A minibinder against the transcriptional repressor AllR

The starting design was an 86-residue minibinder that laid its beta strands across a largely helical surface of its target, the HTH-type transcriptional repressor AllR from Pseudomonadota.

The target sequence was: MHLERVTNILEFVSQRDVANVAEICASLNLPKPTVYRLVHNLVSVGLLEPAARGSFRIGARLKQMTQIDQSDQALRDLIAPTLKESAIEHGCAFFLSRLRGRAVEIIHVETPNSGVSYLHPGLGKRPLHACSCAKVIAAFSPELLKPEDMEGRLRAYTEYTLTRVEDLHQELATIRDRGFAECVEELERGICSVAAPLAASGPGAAMSVGATGSLRLFTPAFREMLGHQITAIAAEIASRLDWGEAATSTTAQVS

The starting sequence was: MLRKLLKQKMSVVILVFPNDDDPDKVDMLIIYSNANGNLIFETETISTDEFIDLVKTYGIQYEEVDDGDDSFIFAWVSPDDDDDDN

Every structure and outcome here was computed, and none was measured in an experiment.

Much of the interface was hydrophobic. Binder Leu39 nestled among target Ile58, Leu62, Thr66 and Ile68, while binder Phe17, Leu29 and Phe41 lined the target's N-terminal helix. Binder Glu63 formed a salt bridge with target Arg61, as did binder Asp67 and Asp70 with target Arg37. Each mutant of the binder was made from, and compared with, the best design up to that point, which I'll call the working design.

The first substitution, p.Ser11Ala, was a predicted gain for binding. This loop serine had rested against target Thr66 and Gln67 and hydrogen-bonded to the latter. Alanine kept both neighbours but lost the bond, so the contacts did not explain the gain. Ala11 entered the working design.

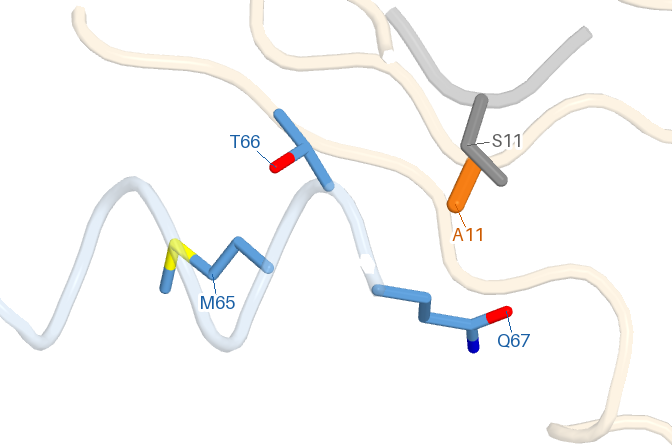
Here is p.Ser11Ala, with the old side chain in gray, the new one in orange, and target Met65, Thr66 and Gln67 in blue. Only one of the repeated predictions is pictured each time, with dashes for its possible hydrogen bonds; some don't hold up in repeat predictions, and the text doesn't count them.

For p.Asn38Arg, in strand 3, modelled binding to the target was steady. Asparagine had only grazed target Ile68, Leu99 and Arg100, and arginine, in a shifted pose, grazed just Ile68. Neither seemed to contribute much, and the mutant was set aside.

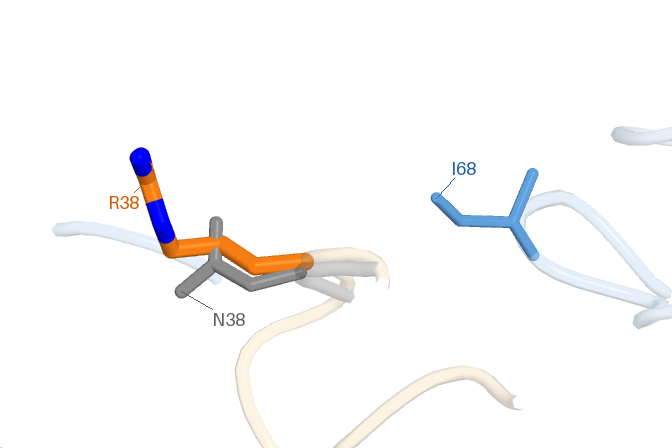
This is p.Asn38Arg beside target Ile68.

Now, when it came to p.Ala35Pro, predicted binding stayed where it was. Proline restricts a loop's backbone, but like alanine it merely brushed target Pro203. The working design kept alanine.

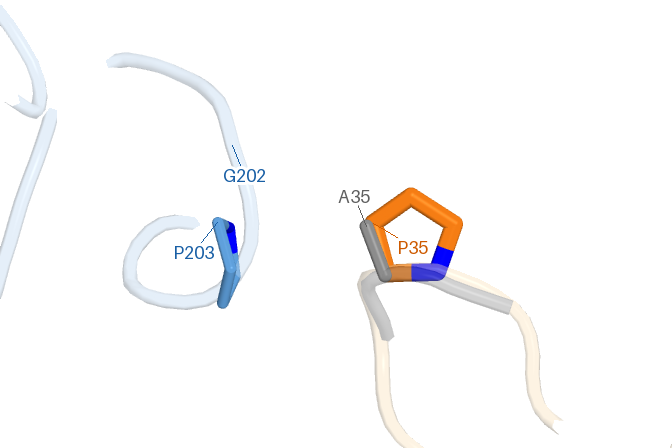
We see p.Ala35Pro with target Gly202 and Pro203.

The computed outcome of p.Phe17Tyr, p.Asn38Arg and p.Phe72Tyr together was a gain in binding. The pose shifted, and in strand 1, Tyr17 held on to target His2 and Leu3 but let go of Val6. Binder Arg38 again only skimmed target Ile68. In strand 5, where Phe72 had hardly reached target Asn41, tyrosine leaned against it and made a hydrogen bond. Pairing a hydroxyl with that amide plausibly helped, but no mutant isolated the effect. All three substitutions were carried forward.

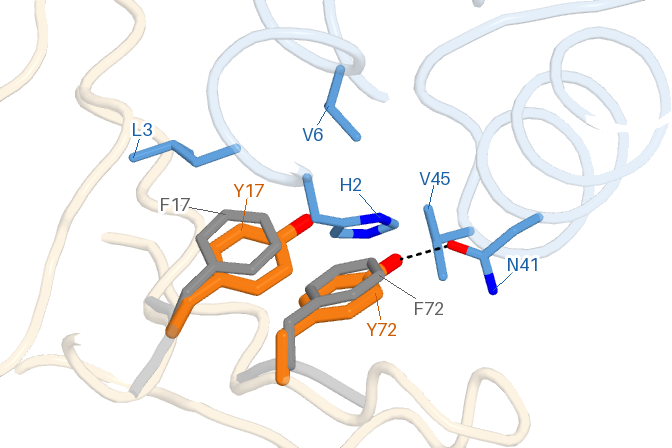
Here are p.Phe17Tyr and p.Phe72Tyr with target His2, Leu3, Val6, Asn41 and Val45.

The loop substitution p.Asn36Gln was binding-neutral in the model. In the working design, asparagine had no consistent partner on the target. The longer glutamine reached target Ala206, apparently to little effect, and was not kept.

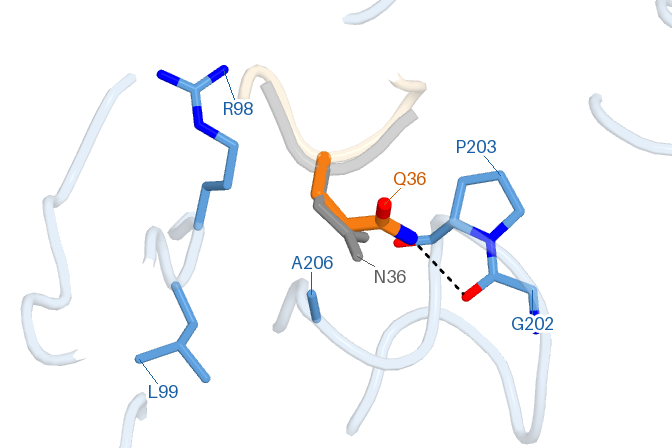
This view shows p.Asn36Gln with target Arg98, Leu99, Gly202, Pro203 and Ala206.

For p.Met28Leu, in strand 2, expected binding was unchanged. Both hydrophobic side chains made only glancing contact with target Leu3, so the interface probably felt little difference. Methionine stayed.

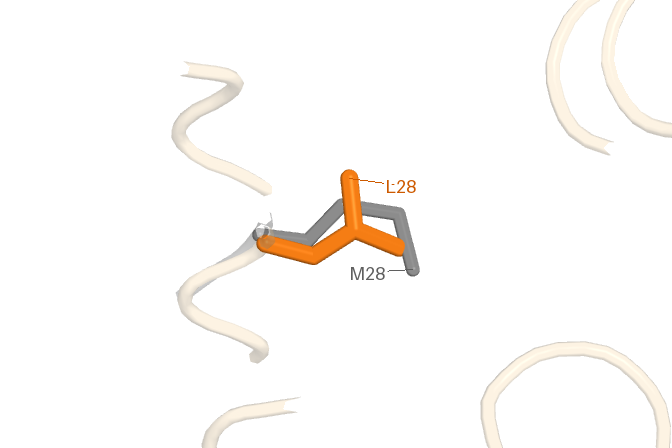
This is p.Met28Leu, with no target residue near enough to draw.

When it came to p.Ser78Asp, computed binding held level. The loop serine had no lasting contact in the working design, whereas aspartate formed a salt bridge with target Arg100 as the pose moved. Such a pair may only just repay the cost of shedding water, which could explain the result. The substitution was left behind.

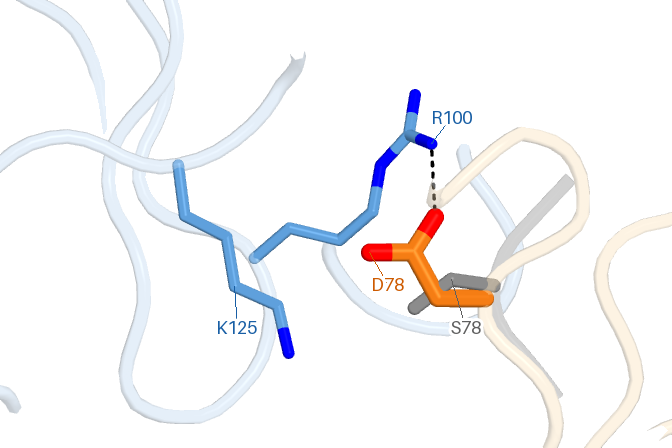
We see p.Ser78Asp with target Arg100 and Lys125.

The predicted outcome of combining p.Lys9Arg, p.Ala11Ser and p.Ser33Ala was no real change in binding. The pose shifted, but binder loop position 9 still found no stable partner. Ser11 recovered its hydrogen bond to target Gln67, and Ala33, in strand 2, sat against target Ile68 as serine had. The effects could have been small or could have cancelled, and none of these substitutions was adopted here.

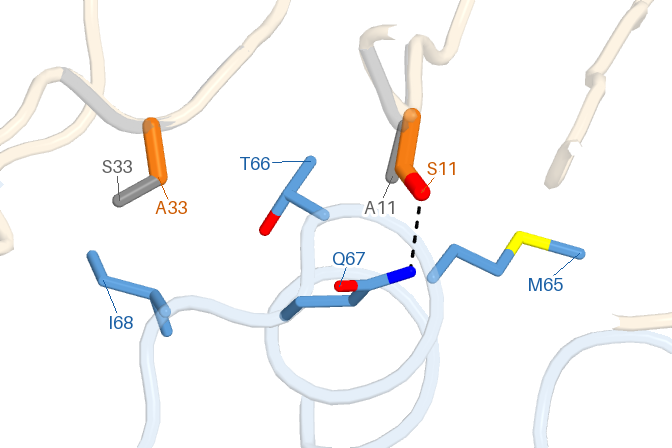
Here are p.Ala11Ser and p.Ser33Ala with target Met65, Thr66, Gln67 and Ile68.

In strand 3, p.Leu39Thr was a large predicted loss for binding. Leucine had filled the space among target Ile58, Leu62, Thr66 and Ile68, whereas threonine merely brushed target Ser14. As the binder moved, its Ser33 gained a hydrogen bond to the backbone of target Thr66, but its Glu63 lost the bridge to target Arg61. Threonine was probably too short and too polar for this greasy patch, and Leu39 stayed.

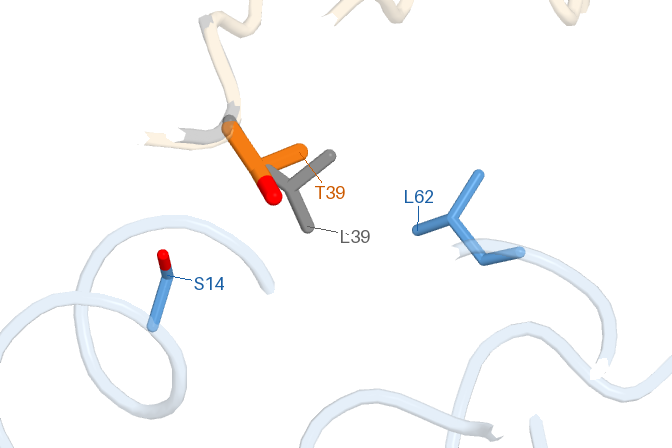
This view shows p.Leu39Thr with target Ser14 and Leu62.

For p.Lys9Arg, p.Leu29Glu and p.Glu63Arg together, modelled binding was far lower. The mutant could not be placed reliably on the target, so we can reason only from the old contacts. Binder Lys9 had none that persisted. Leu29, in strand 2, had lain against target Leu3 and Thr7, an unpromising place to bury a charge. Glu63, in strand 4, had paired with target Arg61, which an arginine might repel. The blame could not be divided, and the whole mutant was dropped.

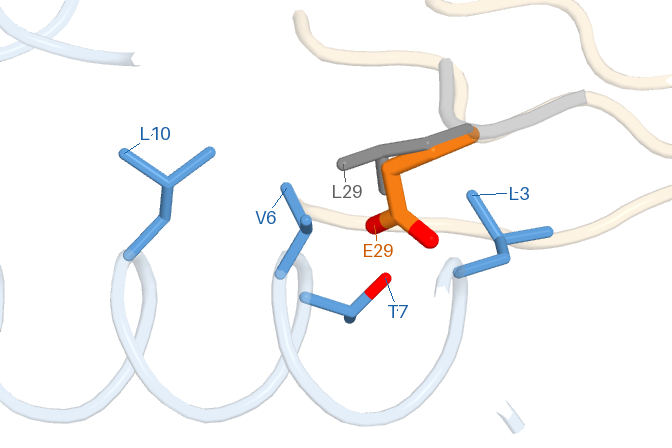
Here p.Leu29Glu is laid onto the earlier design's pose, with target Leu3, Val6, Thr7 and Leu10.

Now, with p.Asp67His, predicted binding remained about the same. This loop aspartate had bridged to target Arg37 and touched Asn41. Histidine, in an altered pose, gave up the bridge and hydrogen-bonded to target Asn41 and Ser44, while binder Tyr72 lost its hold on target Asn41. It looked like an even trade, and aspartate was retained.

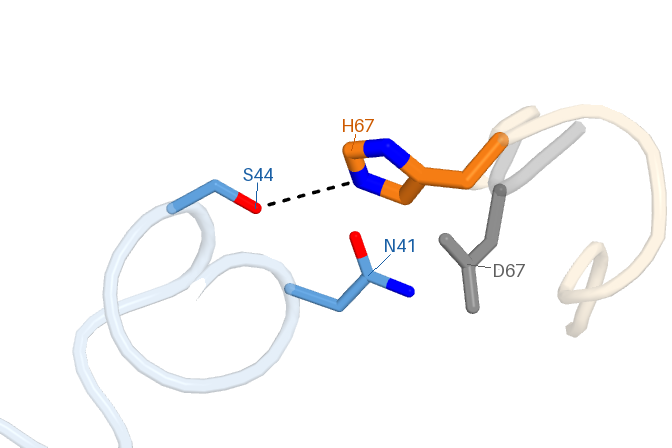
We see p.Asp67His with target Asn41 and Ser44.

The computed outcome of p.Leu29Lys with p.Asp80His was a large loss of binding. Lys29 still met target Thr7 but no longer Leu3, and loop residue His80 grazed target Gln67 where aspartate had had no regular partner. In the new pose, binder Val13 reached target Thr66, and binder Asp67 and Asp69 made new bonds to target Arg37. However, binder Leu15, Tyr17 and Ile31 parted from target Leu47, His2 and Leu62, respectively. The new contacts apparently could not replace that packing, and neither substitution was kept.

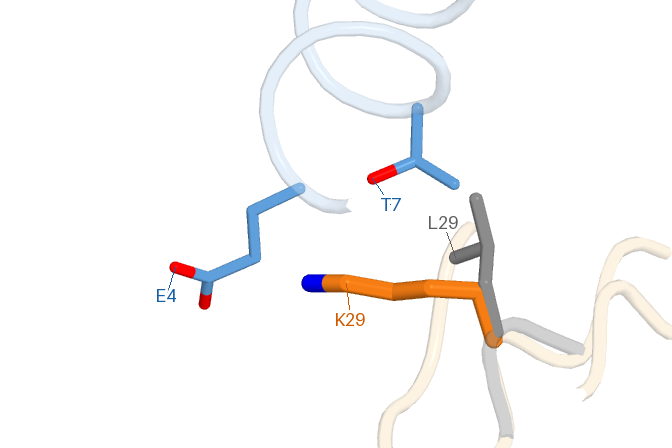
This is p.Leu29Lys with target Glu4 and Thr7.

The pair p.Ser33Ala and p.Asp70Tyr was a gain for modelled binding. The pose shifted, with Ala33 preserving the contact with target Ile68. Tyr70, in a loop, stayed against target His2 but lacked aspartate's salt bridge to target Arg37. A methyl group may suit isoleucine better than a hydroxyl does, and an aromatic ring may suit histidine, but neither substitution was tried alone. Both joined the working design.

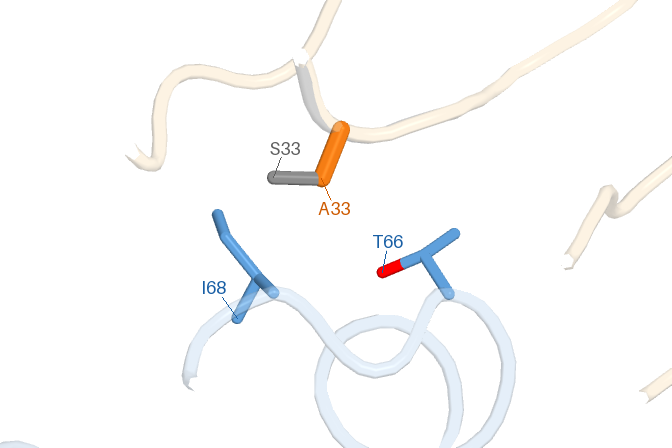
This view shows p.Ser33Ala with target Thr66 and Ile68.

For p.Leu29Lys on its own, predicted binding was far lower. Lysine again kept target Thr7 and lost Leu3, and the binder moved. Its Leu15 switched from target Leu47 to Leu3, its Ile31 left target Leu62, and its Asp67 hydrogen-bonded to target His2 instead of Asn41. Lysine alone was therefore enough to do the damage, probably by bringing a charge into a hydrophobic contact, a reading that also fitted the glutamate mutant. Leu29 remained.

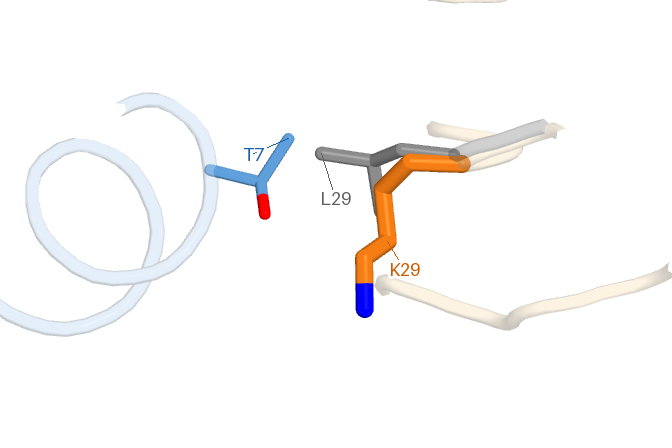
Here is p.Leu29Lys beside target Thr7.

When it came to p.Tyr17Asp, expected binding got worse. Tyrosine had covered target His2 and Leu3, but aspartate, in a changed pose, reached only Leu3. A short, charged side chain presumably could not supply the broad surface that phenylalanine and tyrosine had offered this helix. The working design kept Tyr17.

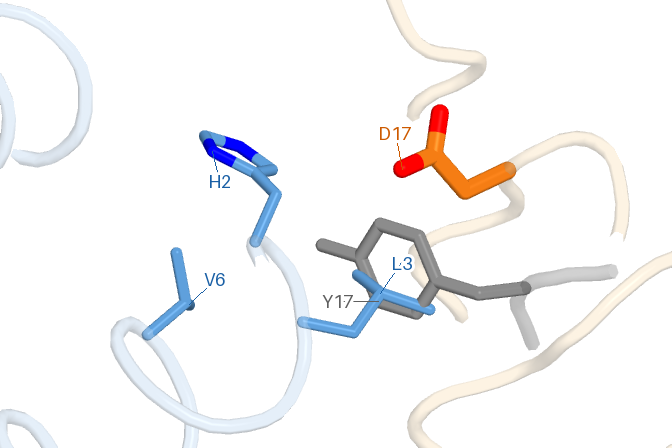
We see p.Tyr17Asp with target His2, Leu3 and Val6.

The predicted outcome of p.Phe74Leu, in strand 5, was a gain in binding. Phenylalanine had touched target Leu47, Arg61 and Met65. Leucine kept only Leu47, and binder Asp67 lost its hydrogen bond to target Asn41. The smaller side chain may have fitted more comfortably, though the contacts did not account for the improvement. Leu74 was adopted.

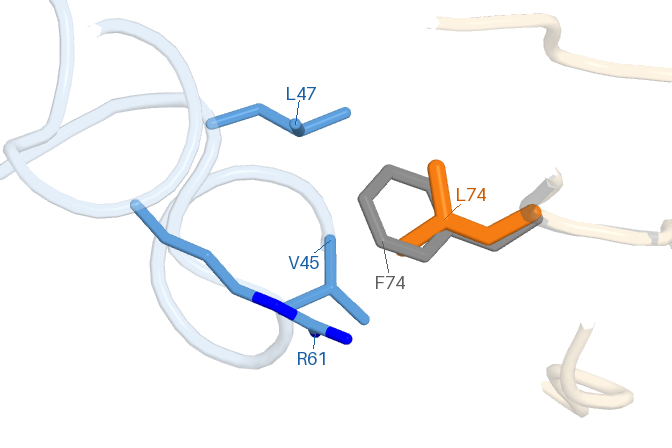
This is p.Phe74Leu with target Val45, Leu47 and Arg61.

That mutant was the best design overall and was predicted to bind far better than the start, with a confidently modelled interface. It carried p.Ser11Ala, p.Phe17Tyr, p.Ser33Ala, p.Asn38Arg, p.Asp70Tyr, p.Phe72Tyr and p.Phe74Leu.

Its sequence was: MLRKLLKQKMAVVILVYPNDDDPDKVDMLIIYANANGRLIFETETISTDEFIDLVKTYGIQYEEVDDGDYSYILAWVSPDDDDDDN

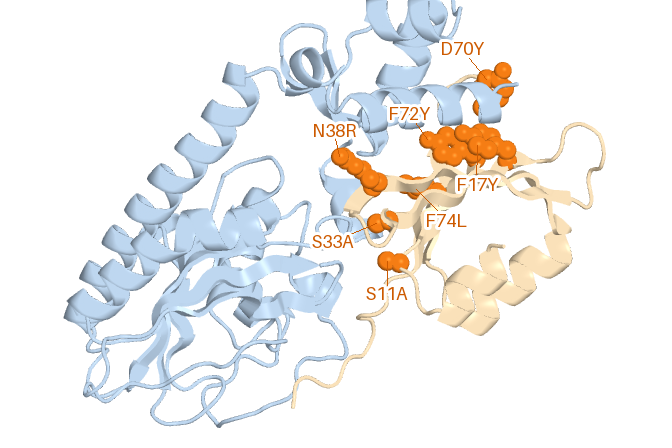
Here is the whole final complex, with the target in pale blue, the binder in pale orange and the side chains that differ from the start as orange spheres.

So what did AllR want from a binder? The predictions favored a hydrophobic face built around binder Leu39, against the target's Ile58 and Leu62 patch, and binder Leu29, against its N-terminal helix. Binder Val13, Leu15, Ile31, Phe41, Val65 and Trp76 extended that face, though they were never varied, and Glu63 paired with target Arg61. The predictions also favored an aromatic ring at binder position 17, alanine at 11 and leucine at 74. Ala33, Tyr70 and the hydrogen-bonding Tyr72 were favored only as parts of combinations.

Extra polar contacts from the binder's loops bought little in the models, as did substitutions at the fringe of the interface. What the predictions argued against was a short polar side chain at binder position 39, aspartate at 17, and a charge at 29, most clearly lysine.